Tuning a nanobody against a Salinibacter sorting domain

The starting design is a 116-residue nanobody set against the strands and a neighbouring loop of its target, a T9SS type A sorting domain-containing protein from Salinibacter altiplanensis. Every structure here is computed, and every gain or loss in binding is a prediction rather than a measurement.

Target: HPVRSHATFRYQVPDRTRATLELYDLLGRRVATLVDDKSVEPGTHTYAWSRQDVGGTLSSGPYLLRLQAGDVTRTRRLVIMK

Starting nanobody: QVQLQESGGGLVQAGGSLRLSCVASGRPVEDSFMVWFRQAPGKERKFVAAIALGLIKYAESVKGRFTISRDNAKNTVHLQMNSLKPEDTAVYYCHSKGISDMPSYWGKGTQVTVSS

Numbering is sequential along each chain, not by an antibody scheme. The target's loop carries Leu26, Leu27 and Gly28. The nanobody meets it with Phe33 and Val35 of CDR1, framework residues Phe37 and Phe47, Ala50, Leu55 and Lys57 of CDR2, and Lys97 of CDR3, several of which also reach nearby target residues, while Lys57 itself lies just beside the loop at Pro62. Nanobody Leu53 and Ile99 rest on the strands. All mutations are in the nanobody, and each variant is compared with the reference, the best design so far.

What does L53M do in CDR2, where leucine lies against the target's Leu64 and Thr75? It ranks better and becomes the reference. Methionine touches the same residues, so the contacts leave the gain unexplained.

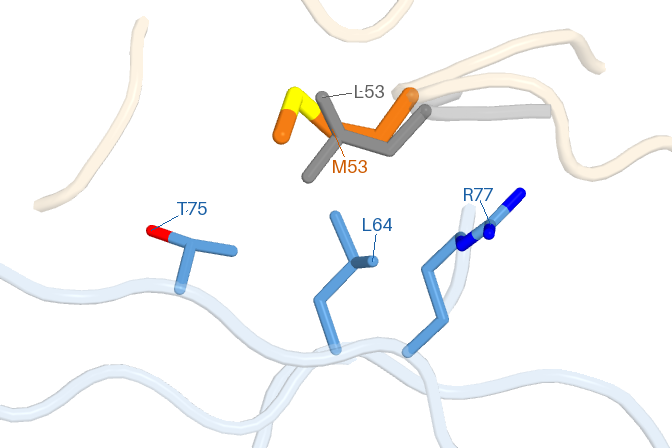
L53M near target Leu64, Thr75 and Arg77, with the old side chain gray, the new one orange and the target blue. Dashes in these pictures mark polar contacts in a single prediction; the text goes by what most predictions agree on, which may be fewer bonds.

How about A52P/I56Y, given that Ala52 touches target Leu26 and Ile56 only grazes Leu26 and Pro62? This ranks far worse, with no reliable pose. Proline may distort CDR2, or tyrosine may be too bulky.

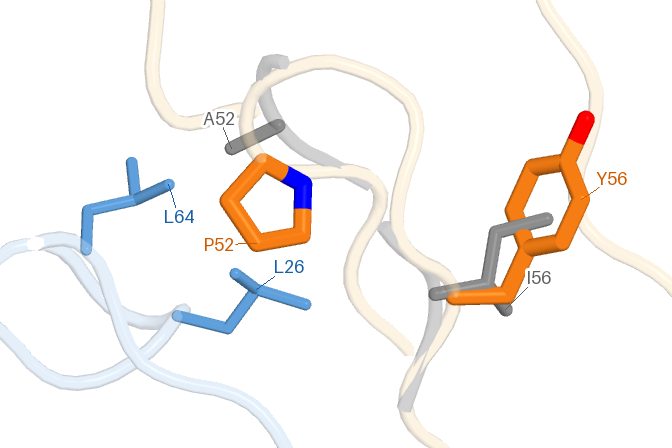
A52P/I56Y overlaid on the reference pose, beside target Leu26 and Leu64.

What happens with S100I/S104G in CDR3, where Ser100 brushes target Glu22, Tyr24 and Arg66, and Ser104 has no lasting contact? Predicted affinity increases, and both mutations are kept. Ile100 leans on target Thr73, and the backbones of Ile99 and Ile100 hydrogen-bond to Arg66. Nanobody Lys97 now bonds to the backbone of Gly28 and Met102 reaches Tyr24, though Ala52 loosens from Leu26. CDR3 seems to settle into a better position, but neither mutation can take sole credit.

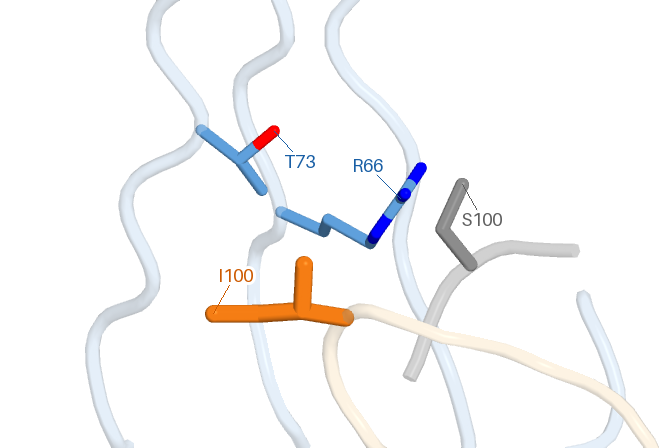
S100I by target Arg66 and Thr73, with the old nanobody overlaid on the new pose.

What of F33W/I56L, which changes the peripheral Ile56 and a phenylalanine touching target Tyr24, Leu26, Leu27, Gly28 and Leu64? The variant is a far poorer predicted binder and cannot be placed with confidence. Tryptophan may overfill this enclosed site, although Leu56 could contribute.

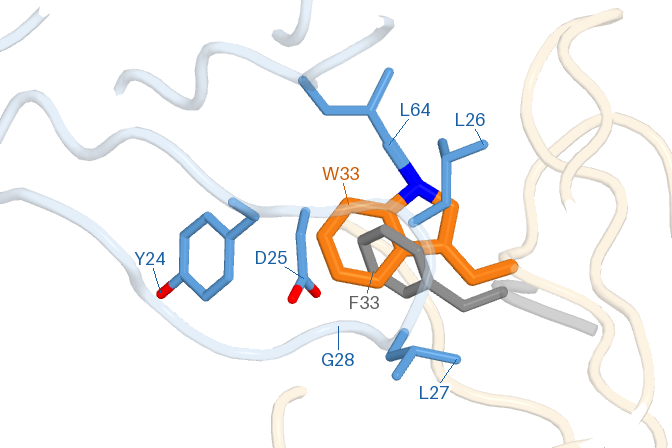
F33W among target residues Tyr24 to Gly28 and Leu64.

How does F33Y/L55Y/I100R fare, replacing that same phenylalanine, the leucine against target Leu26, Pro62 and Arg77, and the isoleucine by Arg66 and Thr73? It scores far below the reference, and its pose is uncertain. A buried hydroxyl at 33, extra bulk at 55 or a positive charge near Arg66 could each be responsible.

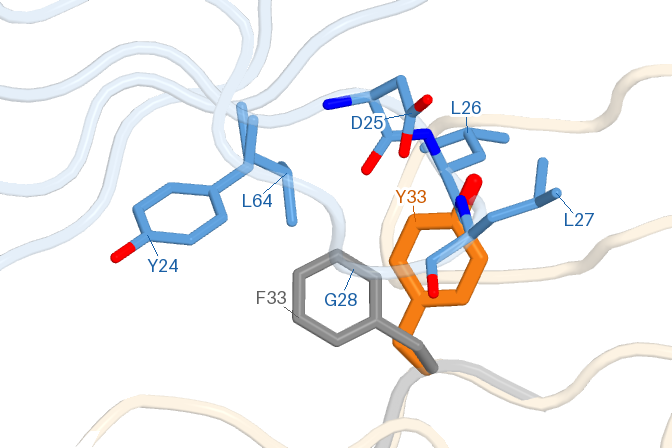
F33Y overlaid on the reference pose, among target Tyr24 to Gly28 and Leu64.

And G54N/K97L, where Gly54 has no steady partner and Lys97 hydrogen-bonds to target Gly28? Predicted binding falls sharply, and no dependable pose emerges. Leucine cannot donate lysine's side-chain hydrogen bond, and losing glycine may also strain the CDR2 turn.

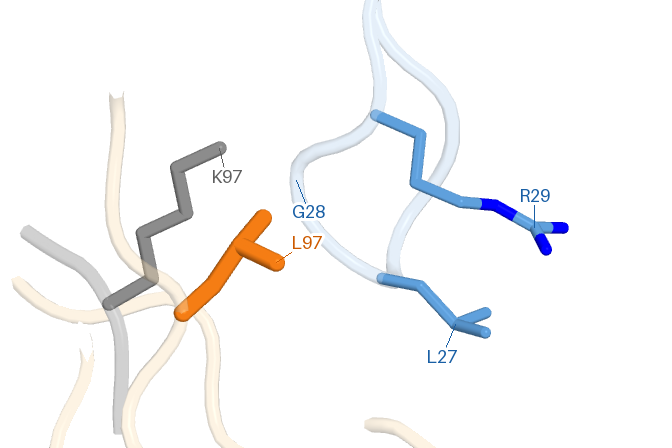
K97L overlaid on the reference pose, near target Leu27, Gly28 and Arg29.

What does A52F/M53Y/L55F do to CDR2? In this reference Ala52 skims target Leu26 and Leu64, Met53 touches Leu64, Thr75 and Arg77 and bonds to Arg77 through its backbone, and Leu55 covers Leu26, Pro62 and Arg77. The variant ranks far worse, without a trustworthy pose. So many aromatic rings probably crowd the loop.

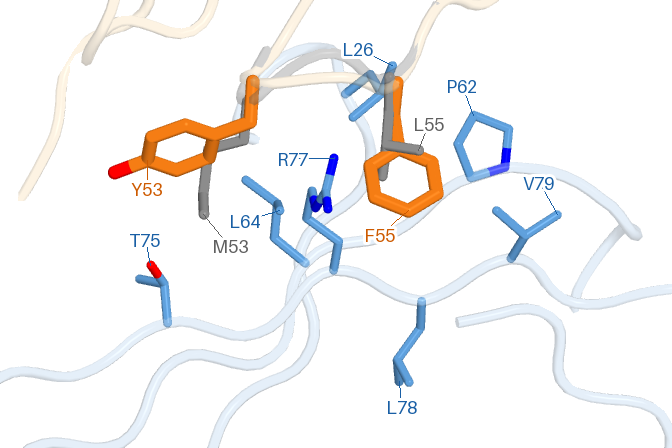
M53Y and L55F overlaid on the reference pose, near target Leu26, Pro62, Leu64, Thr75 and Arg77.

What follows from I99P/I100L, when both isoleucines bond through their backbones to target Arg66, Ile99 touches Leu64 and Thr75, and Ile100 touches Thr73? The pair is predicted to impair binding. Pro99 lies against Tyr24 and Arg66, Leu100 has no stable contact, and nanobody Met102 leaves Tyr24. Both backbone bonds disappear, suggesting that CDR3 has shifted out of place.

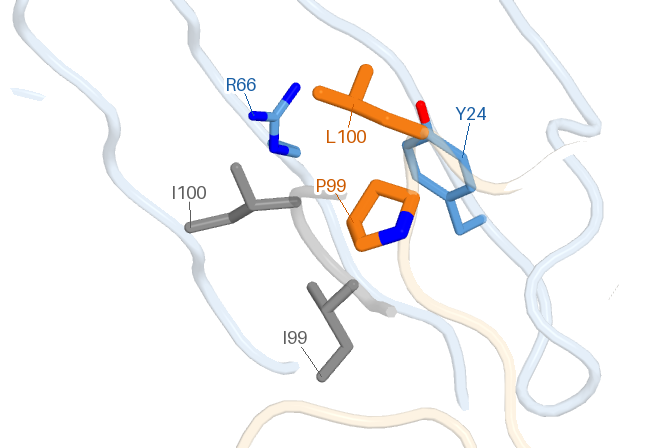
I99P/I100L near target Tyr24 and Arg66, with the old nanobody overlaid on the new pose.

Does M102L matter, at a CDR3 position resting on target Tyr24? It ranks about the same and is not kept. Leucine holds Tyr24 and adds Arg66, and nanobody Ala52 returns to Leu26. Either hydrophobic side chain apparently serves.

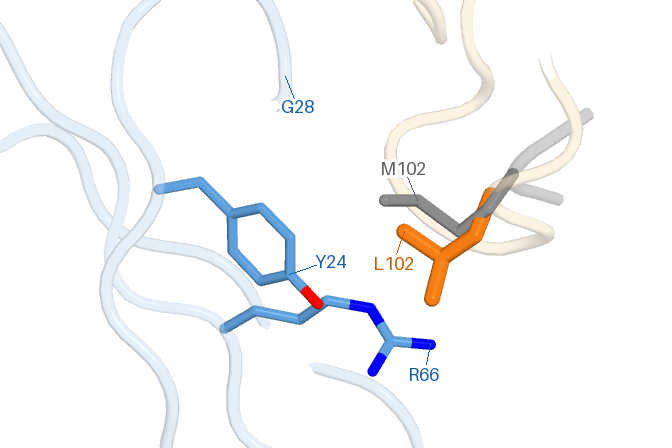
M102L near target Tyr24, Gly28 and Arg66.

What about I56T, where isoleucine makes only glancing contact with target Leu26 and Pro62? Predicted affinity is essentially unchanged, so the reference stays. Threonine sits just as lightly, which suggests little depends on a hydrophobic side chain here.

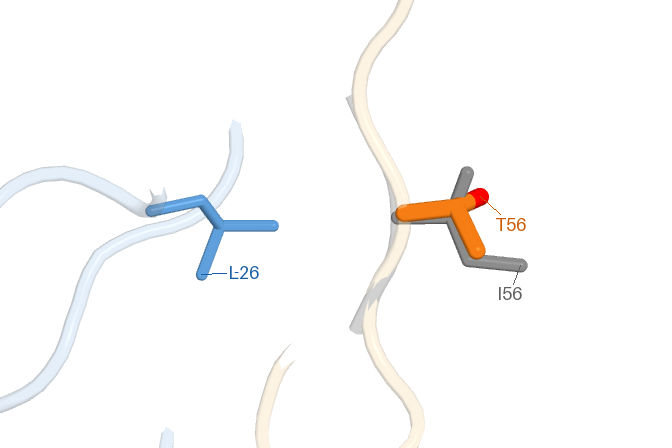
I56T beside target Leu26.

Does D101T change anything, given that this CDR3 aspartate has no steady target contact? It scores level with the reference and is set aside. Threonine just brushes target Arg66, and the lost charge seems unimportant.

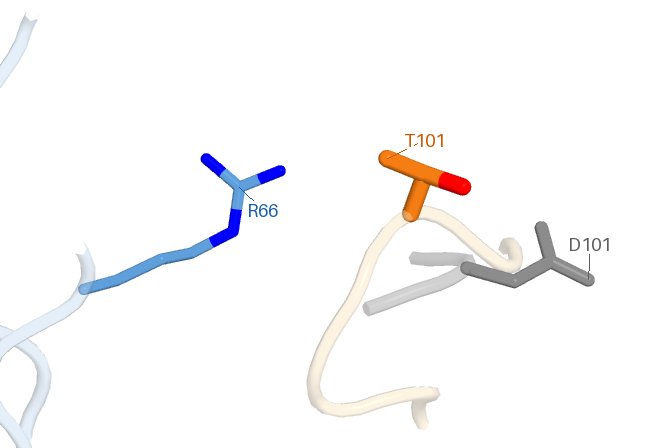
D101T beside target Arg66.

What if those two marginal positions change together, as I56T/D101T? Again the ranking holds, and the reference with it. Thr56 still grazes target Leu26 and Pro62, while Thr101 makes no lasting contact.

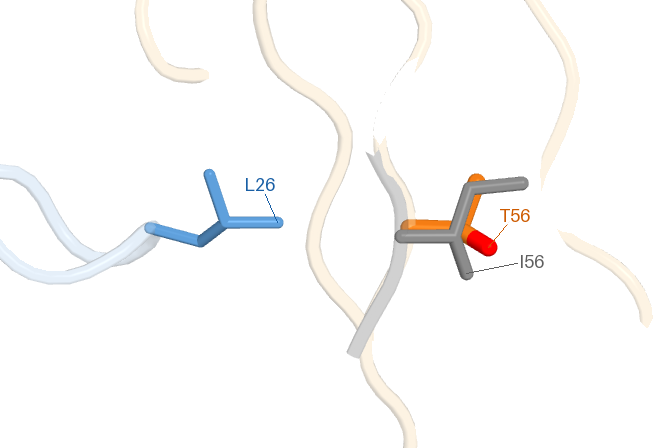
I56T, from the paired variant, next to target Leu26.

Where does F33M/I56V/I100V land, altering the phenylalanine on the target loop, the peripheral Ile56 and the isoleucine by target Arg66 and Thr73? Predicted affinity decreases. Met33 keeps Gly28 and Leu64 but gives up Tyr24, Leu26 and Leu27. Val56 remains marginal, and Val100 touches Arg66, but both CDR3 backbone bonds to it are gone. Nanobody Phe37 also leaves Leu27, and Met102 leaves Tyr24. Losing the broad ring may loosen the whole interface, though the valines could share the blame.

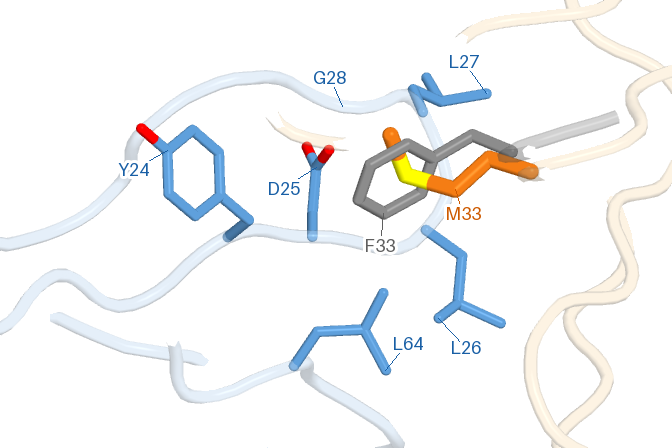
F33M among target Tyr24 to Gly28 and Leu64.

How does A50V/I56L/I99V do, with Ala50 against target Leu26, Ile56 at the edge, and Ile99 on Leu64 and Thr75 and bonded to Arg66? It ranks far worse, and the pose becomes unreliable. The mutations look conservative, but valine may not fit at 50, a shorter residue 99 may lose packing, and Leu56 remains a suspect.

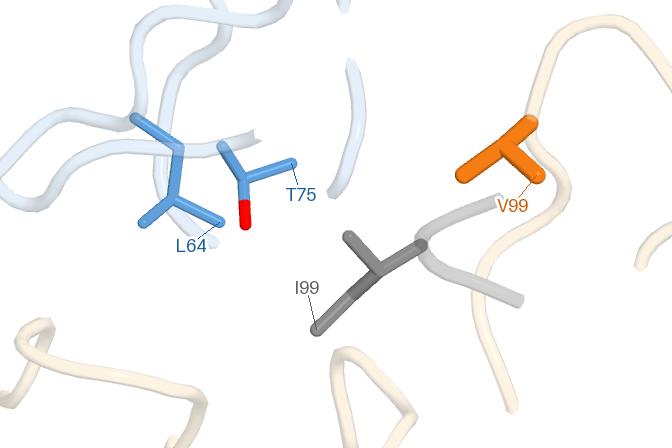
I99V overlaid on the reference pose, near target Leu64 and Thr75.

What does K97T do by itself to the lysine that touches and bonds to target Gly28? It scores far below the reference, with no convincing placement. Threonine is polar but probably too short to reach that backbone. Together with the leucine variant, this points to a need for both length and a hydrogen-bond donor.

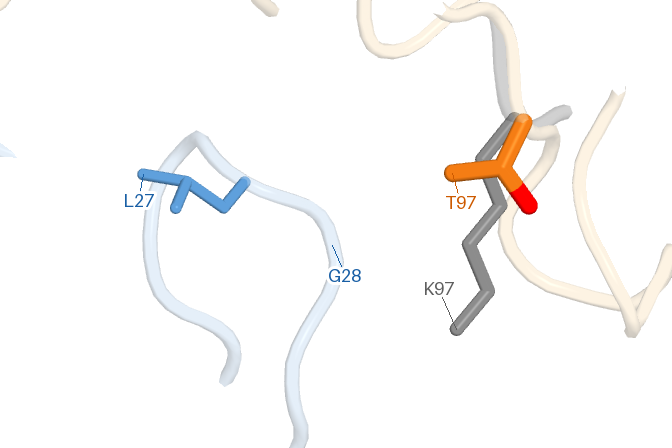
K97T overlaid on the reference pose, near target Leu27 and Gly28.

What comes of I56T/M102L/P103E, where Ile56 grazes target Leu26 and Pro62, Met102 touches Tyr24, and Pro103 has no steady contact? It is predicted to improve binding and becomes the reference. Thr56 stays peripheral, Leu102 touches Tyr24 and Arg66, and nanobody Ala52 gains Leu64. Since I56T and M102L are each neutral alone, P103E or the combination may matter. Glu103 has no steady target partner, so any benefit from it is presumably indirect.

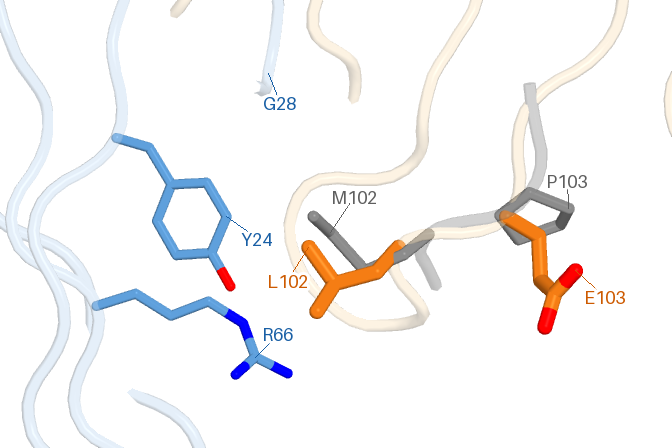
M102L and P103E near target Tyr24, Gly28 and Arg66.

What about M53N, replacing the methionine that spans target Leu64, Thr75 and Arg77? Predicted binding hardly moves, and methionine stays. Asparagine touches Leu64 and Arg77 but loses Thr75 and the backbone bond to Arg77. Nanobody Ala52 also leaves Leu64, and Ile99 leaves Thr75. The contacts do not explain why this costs so little.

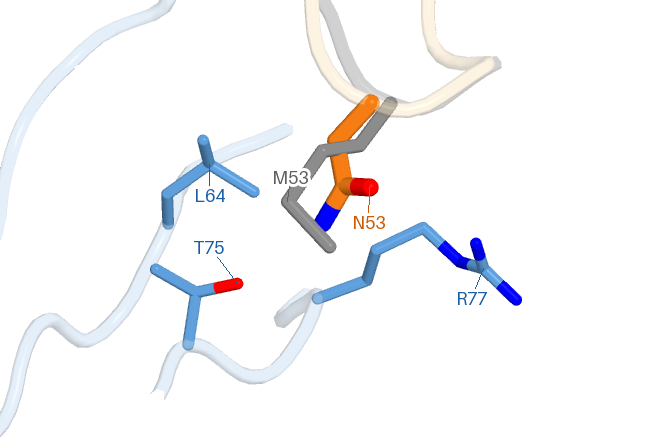
M53N near target Leu64, Thr75 and Arg77.

How does A50M fare, where alanine's methyl group meets target Leu26? It is a far poorer predicted binder, lacking a credible pose. As the valine variant also hints, there seems to be no room for a larger side chain.

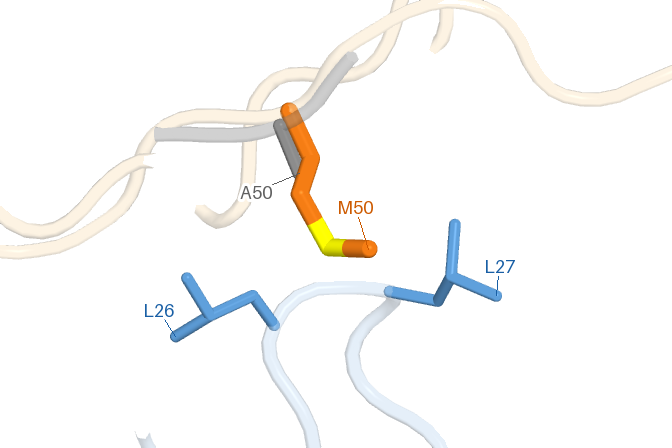
A50M beside target Leu26 and Leu27.

And M53L/I100P/G104S, changing the methionine on the target's strands, the isoleucine by Arg66 and Thr73, and a glycine with no steady contact? It ranks about the same and is not kept. Leu53 retains Leu64 and Arg77, including the backbone bond, and Pro100 still bonds to Arg66, while Ser104 stays clear. Contacts with Thr73 and Thr75 fade as nanobody Lys57 gains Leu26. The backbone at 100 may matter more than its side-chain packing.

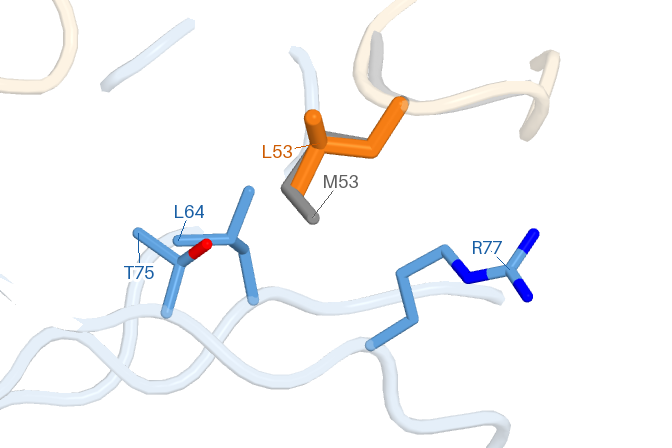
M53L near target Leu64, Thr75 and Arg77.

The best design overall carries I56T/M102L/P103E on top of L53M and S100I/S104G. It ranks far better than the start, and its interface is predicted with confidence.

Final nanobody: QVQLQESGGGLVQAGGSLRLSCVASGRPVEDSFMVWFRQAPGKERKFVAAIAMGLTKYAESVKGRFTISRDNAKNTVHLQMNSLKPEDTAVYYCHSKGIIDLEGYWGKGTQVTVSS

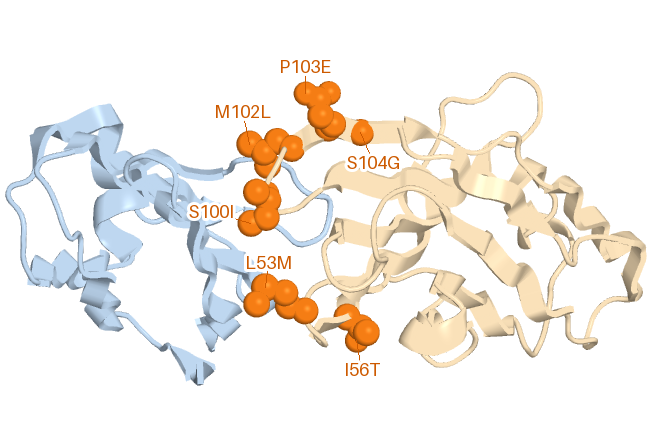
The final complex, with the target pale blue, the nanobody pale orange and side chains that differ from the start as orange spheres.

The predictions favor a close hydrophobic fit around the target's Leu26 and Leu27. On the nanobody that means phenylalanine at 33, Val35, Phe37 and Phe47 around Leu27, a small alanine at 50, and leucine at 55. They also favor Lys97 reaching the backbone of target Gly28, and a CDR3 whose backbone at 99 and 100 bonds to Arg66, with Ile99 on Leu64 and Thr75 and leucine or methionine at 102 against Tyr24.

Nanobody positions 53 and 101 tolerate some variation, as does 56 with threonine. The changes to avoid are enlarging Ala50 and replacing Lys97. Replacing Phe33, putting proline at 99 and loading CDR2 with aromatic rings also look unfavorable, though those appear only alongside other mutations.